The starting design is an 89-residue helical minibinder set against a methyltransferase domain-containing protein from Aerococcaceae.

Target: MNEFKNIATIYDRFNDLGLYEEWLTFTLAHLDGPGYKVLDAACGTGYFTRMLAPFTKEIHGFDRDPAMLAANSDSNNEPLMNGQFFQADMLDLKRLASDYDLVTCYADSLCFLVDELSLSCALDQFYQRLVPGGLLLFDVWTPYQLTDYFANFSYHDQDDRGALLWDSQVDASQLRVQHQLNYFEQSVEDPRMYQRLKTTLIERTYPMSTYLTLLQEVGFKSSRIKVTCDFSLDAYSPDQDKTATRWFFACYKEED

Starting design: MSKEEEKDFARAVFFDLVVFLRKNLSKEEMLEILSEAFGGDESKSDAERQEILFEKVVEKFEELSRNVPEEELEDLLKNYKKLMELLNE

The predicted pose of the binder on its target:
Amino acid sequence: MNEFKNIATIYDRFNDLGLYEEWLTFTLAHLDGPGYKVLDAACGTGYFTRMLAPFTKEIHGFDRDPAMLAANSDSNNEPLMNGQFFQADMLDLKRLASDYDLVTCYADSLCFLVDELSLSCALDQFYQRLVPGGLLLFDVWTPYQLTDYFANFSYHDQDDRGALLWDSQVDASQLRVQHQLNYFEQSVEDPRMYQRLKTTLIERTYPMSTYLTLLQEVGFKSSRIKVTCDFSLDAYSPDQDKTATRWFFACYKEED
Amino acid sequence: MSKEEEKDFARAVFFDLVVFLRKNLSKEEMLEILSEAFGGDESKSDAERQEILFEKVVEKFEELSRNVPEEELEDLLKNYKKLMELLNE
């Protein structure tokens, strides 16, 4: 119960501030003007959505987790002037219009769909929301990131409100990682006392060939799928699989 | 110009300024500008971050544009000057 309430705040405090500029510059490299209508899937607390909003005609952000959306409305976060935030599940977007020029799904959000059927379903939902000629941008962890980096991953950090312990356990045969996050929040009433807040997150990735197959099955032509690594705009090469931590996919829906 | 037309114009000019910076700066230089607006300081509001971003983009554009032939800047420079006039009103 308490784990749902604290996922958004734990994730925000420790995980994301230094990298969102990289996602922004990557996104802007694929835009040819400010006239895009954008859907930002799994927007979390909306930090990236708000960064992108000034460069778009209209932007919508959604997340499945109500705790993420509650953190989105924090006192420092104003409503979007050119869009909105709402609760939705990326596995079921049929109630949304199909008029987006760009769909984004960043920060390994698709990796939280831990089976191939769910991944296929989400990619299909994104495809269906795009206009002809529209663009899907997303990133996933590489197998190297999971099996090599997360296999030995132990991280800890602190701020003026508490301390985080983050350990990961990897099943390389399934390309699956379990993250254990323990946050020790200092009591307001007694600074010697701490409340332990625990969250377990499960992620999975797949070989490149799996992603390419699923994207083509939902309707993207192979010639319209571009892959890059780690925020680079240079074309993917398989020899990067020994060092790259993220694959980025830029997928254009065919024109009519 | 209506108020909505002014917002659209401002958005378009701002986008074009950022495109110009991306073409004339290294990735590292561009990230530095973005980090000044969005980095590290969670106490800033979204409005404050956008104001800082606008100020840094304008500052860098004015610095770089002095060294670019006016023929390459034509519409961008014209529209930039119009935007600055609108903001002074």

Binder helix 1 lays F14, F15 and V18 against the target's F55, with F15 also covering the loop from L31 to P34. Helix 2 runs along the target's E21, E22 and L24 and reaches Y47 and M51, while helix 3 meets its R50, P54 and F55. All structures and binding outcomes here are computed predictions, not measurements. Mutations always refer to the binder, and each design is built on and compared with the working design, the best one so far.

Q: Is predicted binding preserved in the R11→A + S35→R design?

A: Preserved and improved. In helix 1, A11 still touches target P34 but gives up arginine's hydrogen bond to the T56 backbone. In helix 2, serine only grazed target E21, whereas R35 forms a salt bridge with it and hydrogen-bonds to the G18 backbone. That charge pairing may help, though neither mutation is tested alone. This becomes the working design.

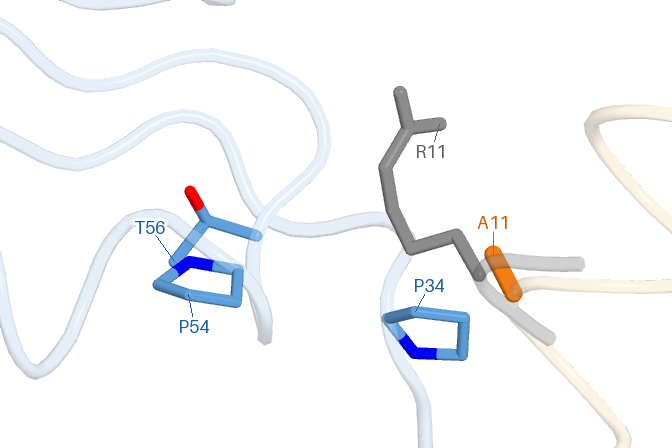
R11→A near target P34, P54 and T56, with the old side chain gray, the new one orange and target residues blue. The close-ups each come from a single predicted structure, whose polar contacts are dashed; the description keeps to bonds found in a majority of the models.

Q: Classify predicted binding for R22→N + L34→I as increased, decreased or unchanged.

A: Greatly decreased. R22 in helix 1 rested against target L28, and the shorter asparagine only brushes T25 and A29. I34 in helix 2 keeps leucine's partners, target E21 and L24, but branching near the backbone may fit less well. Neither mutation is kept.

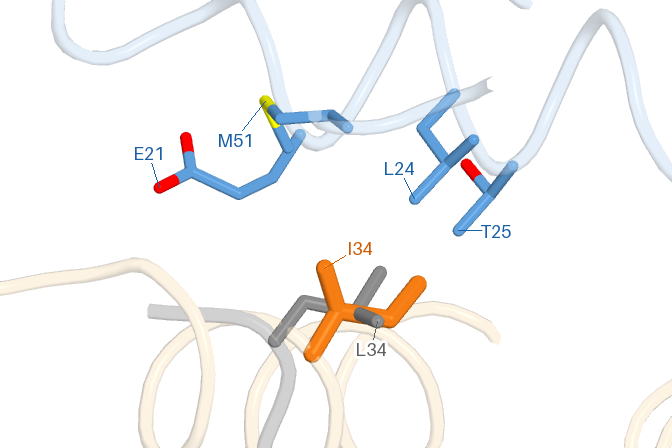
L34→I with target E21, L24, T25 and M51.

Q: R22→F + L31→F: good idea or bad idea for predicted binding?

A: Neither, really. Binding is expected to hold steady. F22 retains target L28 and adds T25, while F31 in helix 2 stays against E21 and E22. The binder shifts, gaining some contacts but losing others, including the salt bridge from its D46 to target R50. The working design stays.

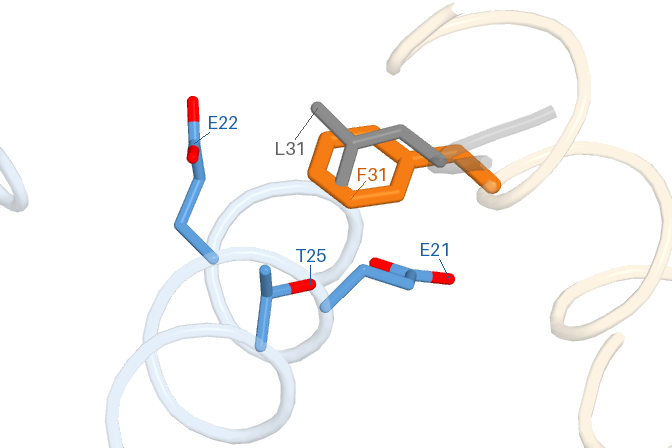
L31→F with target E21, E22 and T25.

Q: Should L34→V + E42→A be considered a predicted gain of binding?

A: No, it is predicted to lose heavily and is dropped. Loop position 42 has no steady target contact before or after. V34 still meets target E21 and L24, but binder R35 loses its bond to G18. Valine, like isoleucine, branches early and is less suited to helices, so position 34 is the likelier cause.

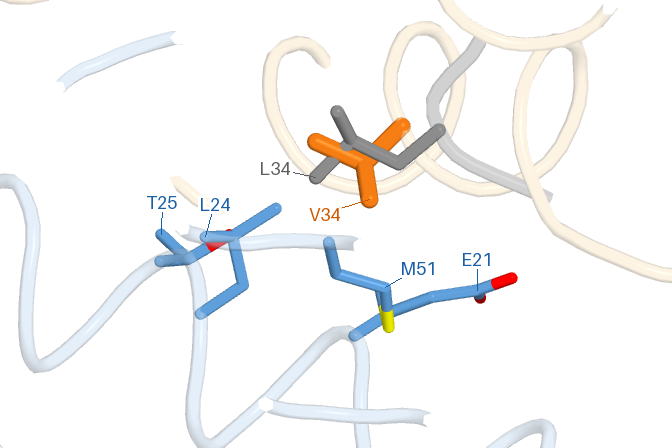
L34→V with target E21, L24, T25 and M51.

Q: Is A11→Y + S43→L a neutral change for predicted binding?

A: No, it's detrimental, and is set aside. Despite its size, Y11 makes less contact with target P34 than alanine did. In the binder's loop, L43 leans on target N76 in place of a backbone hydrogen bond, and R35 again loses G18. The extra bulk seems to buy little.

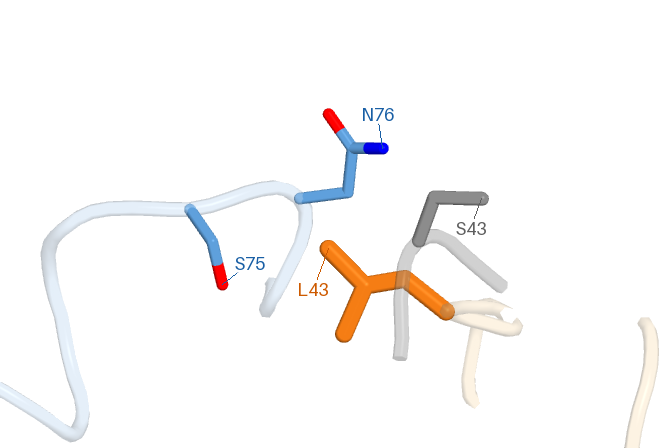
S43→L with target S75 and N76.

Q: If we swap in L31→Y + S45→K, is the binder expected to hold on any differently?

A: Not really, so the working design stands. Y31 keeps target E21 and E22 and adds a hydrogen bond to E22. Loop residue K45 rests against target E78, which serine only skimmed. Loss of the salt bridge between binder D46 and target R50 may offset these gains.

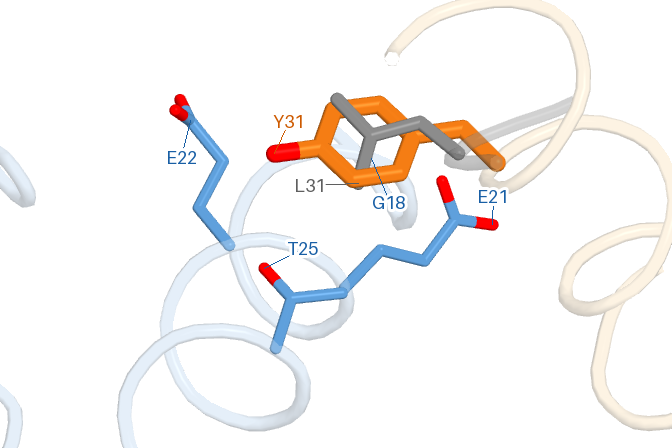
L31→Y with target G18, E21, E22 and T25.

Q: Is modelled binding preserved with F38→M + D46→E?

A: No, it's reduced, and neither is kept. M38 in helix 2 retains the backbone hydrogen bond to target Y47 and touches M51 and P54. In helix 3, E46 stays against target R50 and E78 but loses aspartate's salt bridge and backbone hydrogen bond. Those losses, or replacing a rigid ring with a flexible chain, could be responsible.

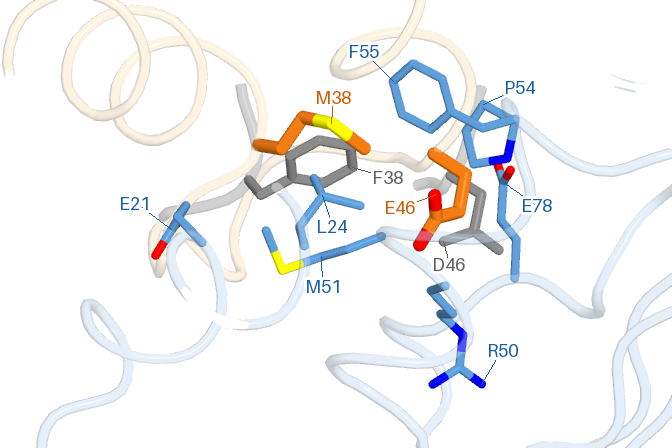
F38→M + D46→E with target residues including R50, M51, P54 and E78.

Q: Does Q50→E + L53→F increase, decrease or leave unchanged the predicted binding?

A: It decreases it sharply, and the design is discarded. Both helix 3 positions keep their partners, E50 with target P54 and F53 with target F55, while binder R35 loses G18. These contacts don't explain so large a drop.

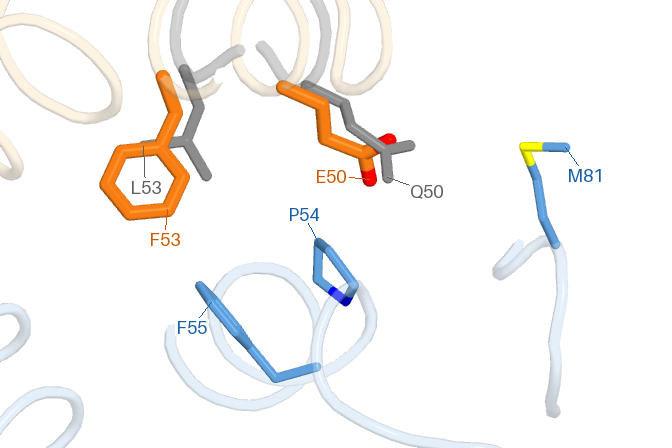
Q50→E + L53→F with target P54, F55 and M81.

Q: A12→G + R22→K: good idea or bad idea?

A: Bad idea; predicted binding drops, so neither carries forward. G12, like alanine, hardly reaches target P34, and glycine may loosen helix 1. K22 keeps arginine's charge but only grazes target T25, L28 and A29, suggesting that charge alone is not enough here.

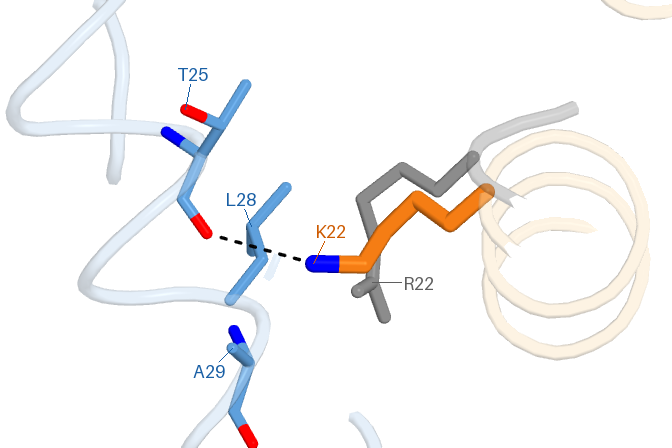
R22→K with target T25, L28 and A29.

Q: Does A12→Q + L31→F count as a gain in predicted binding?

A: Yes, it gains. Q12 is long enough to settle against target P34, and the F31 ring adds T25 to E21 and E22. Binder F38, S45 and D46 pick up target R50, E78 and L80, respectively. The broader packing apparently outweighs losing R35's bond to G18 and D46's salt bridge. L31→F was neutral alongside R22→F, so neither mutation can take sole credit. This is the new working design.

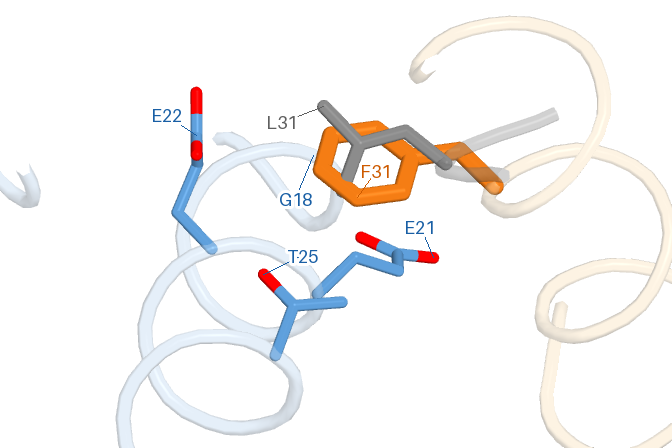
L31→F with target G18, E21, E22 and T25.

Q: Is E42→T + D46→M neutral as far as predicted binding goes?

A: Yes, and it is not adopted. T42 removes a negative charge near target D12 and touches N76. M46 lies against target R50 and M81, giving up aspartate's L80 contact and hydrogen bond to the M81 backbone. Binder Q12 also leaves P34, so gains and losses may cancel.

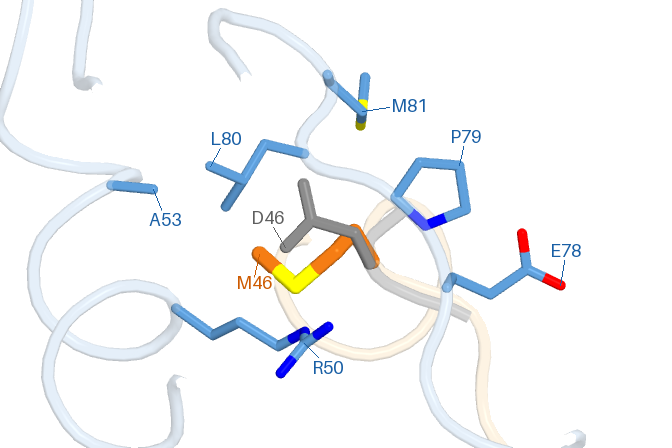
D46→M with target R50, E78, L80 and M81.

Q: With A11→F + F38→Y swapped in, does the modelled hold change?

A: Yes, it weakens greatly, and the working design remains. F11 spreads from target P34 onto P54, F55 and T56. Y38 keeps M51 and the backbone bond to Y47 but loses packing with target Y47, R50 and P54. Binder D46 regains its salt bridge while losing L80 and M81. The added hydroxyl may fit poorly, or F11 may crowd the interface.

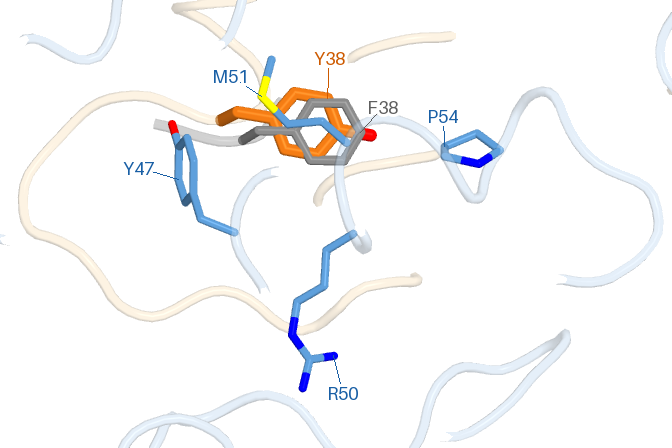
F38→Y with target Y47, R50, M51 and P54.

Q: Is predicted binding preserved with F31→K + Q50→R?

A: Yes, essentially preserved, though neither is taken up. K31 trades contact with target T25 for a salt bridge to E22. Arginine at binder position 50 keeps target P54, adds A53 and M81, and hydrogen-bonds to N82, while binder S45 loses E78. Both positions appear to accommodate long, positive side chains.

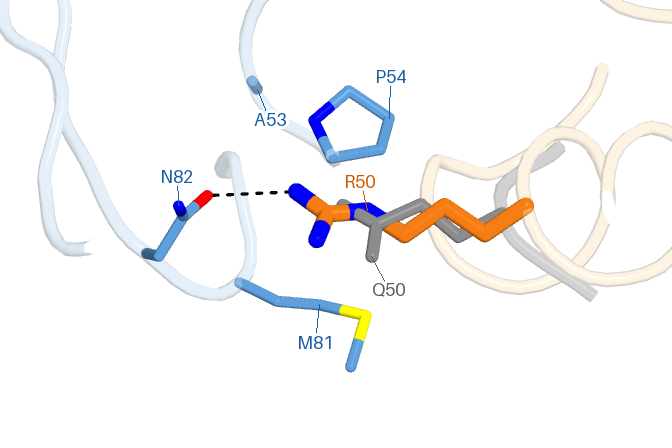
Q50→R with target A53, P54, M81 and N82.

Q: Classify predicted binding for F14→V + A47→I: increased, decreased or unchanged?

A: Decreased, so both are left behind. F14 lay against target F55, and the small valine makes no steady contact. I47 in helix 3 touches target M81 just as alanine did. The lost aromatic pairing is a plausible cause, though binder R22 also slips off target L28.

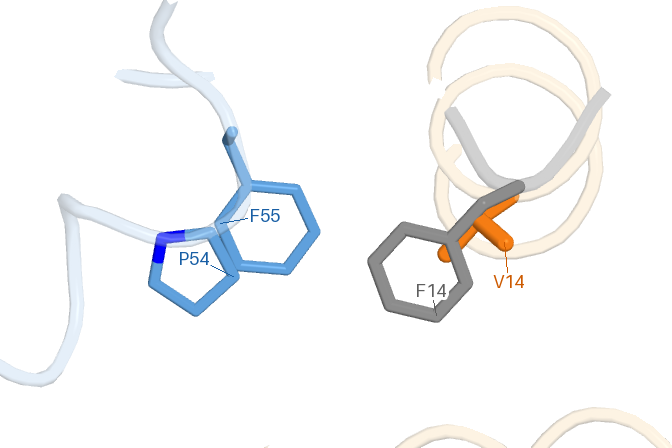
F14→V with target P54 and F55.

Q: F15→M + E42→W: good or bad for expected binding?

A: Very bad, and neither is retained. M15 keeps most of the ring's partners but loses target D32. W42 removes the like charge near target D12 and reaches Y47, yet binder F38, S45 and D46 lose target R50, E78 and L80. A poorer fit at 15 or bulk in the loop could unsettle the interface.

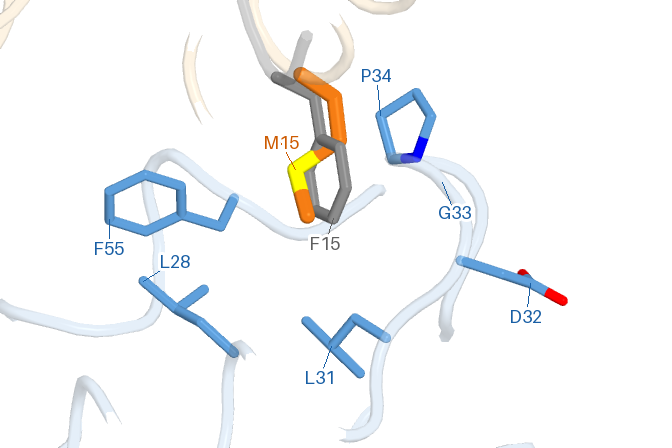
F15→M with target L31, D32, G33, P34 and F55.

Q: Should A11→L + K27→E be considered a predicted gain of binding?

A: No, it loses binding and is passed over. L11 touches only target P34, as alanine did. In helix 2, E27 replaces a salt bridge to target E22 with two neighboring negative charges, and that repulsion probably contributes.

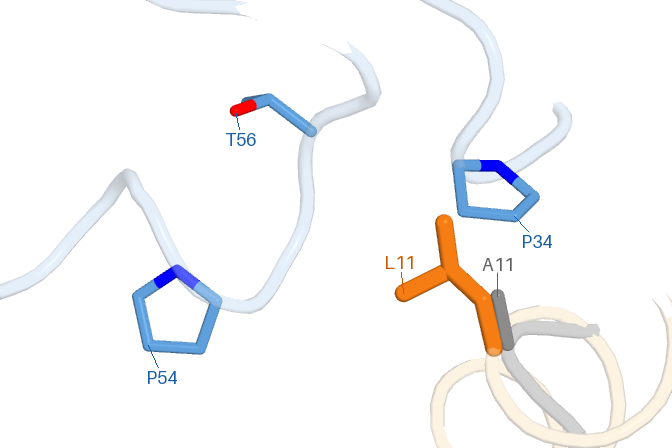
A11→L with target P34, P54 and T56.

Q: Is F15→L + R22→L neutral for predicted binding?

A: No, it's severely detrimental. F15 covered the target's L31 to P34 loop and F55, and R22 lay against L28 and A29. With both changed, the binder cannot be placed with confidence, so the new contacts are unknown and the design is not kept.

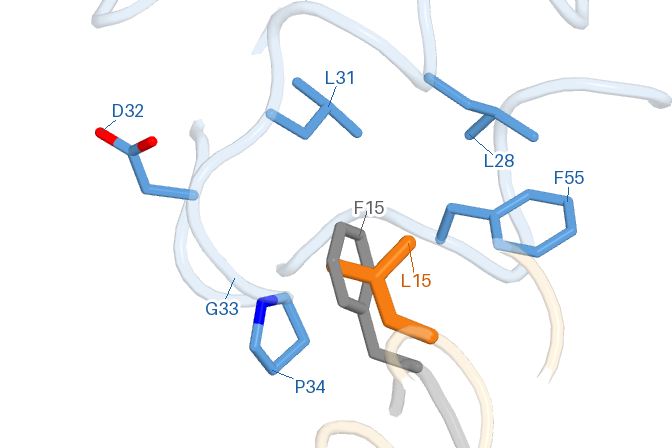
F15→L with target L31, D32, G33, P34 and F55.

The best design overall carries R11→A + A12→Q + L31→F + S35→R. It is predicted to bind far better than the start, with a confidently modelled interface.

Final design: MSKEEEKDFAAQVFFDLVVFLRKNLSKEEMFEILREAFGGDESKSDAERQEILFEKVVEKFEELSRNVPEEELEDLLKNYKKLMELLNE

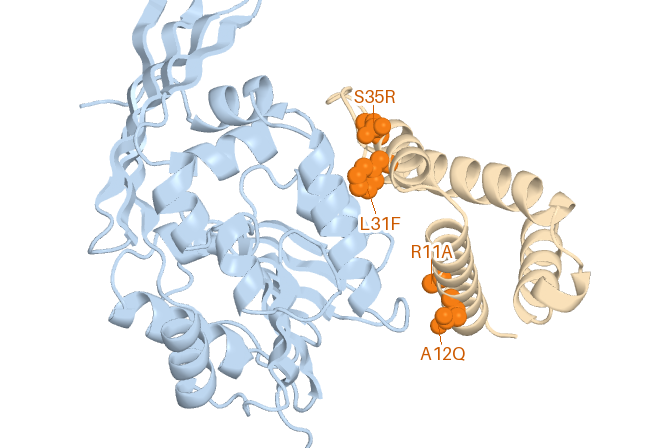
The final complex, with the target pale blue, the binder pale orange and side chains that differ from the start as orange spheres.

Because mutations came in pairs, lessons about single positions are inferences. The predictions favor phenylalanine at binder positions 14 and 15, against target F55 and the L31 to P34 loop, and at 38, against Y47, R50, M51 and P54. They favor leucine at 34 beside target E21 and L24, and a side chain at 22 that can lie against L28, as arginine and phenylalanine do. Near target P34, they prefer alanine at 11 and glutamine at 12.

Along the target's acidic E21 and E22, the predictions favor keeping lysine at 27, while 31 accepts aromatic or positive side chains. Arginine at 35 arrived with a gain, but its contacts do not persist in the final design. Positions 46 and 50 allow some variation. The predictions argue against isoleucine or valine at 34, bulk at 11, glutamate at 27, and replacing the phenylalanines at 14, 15 and 38.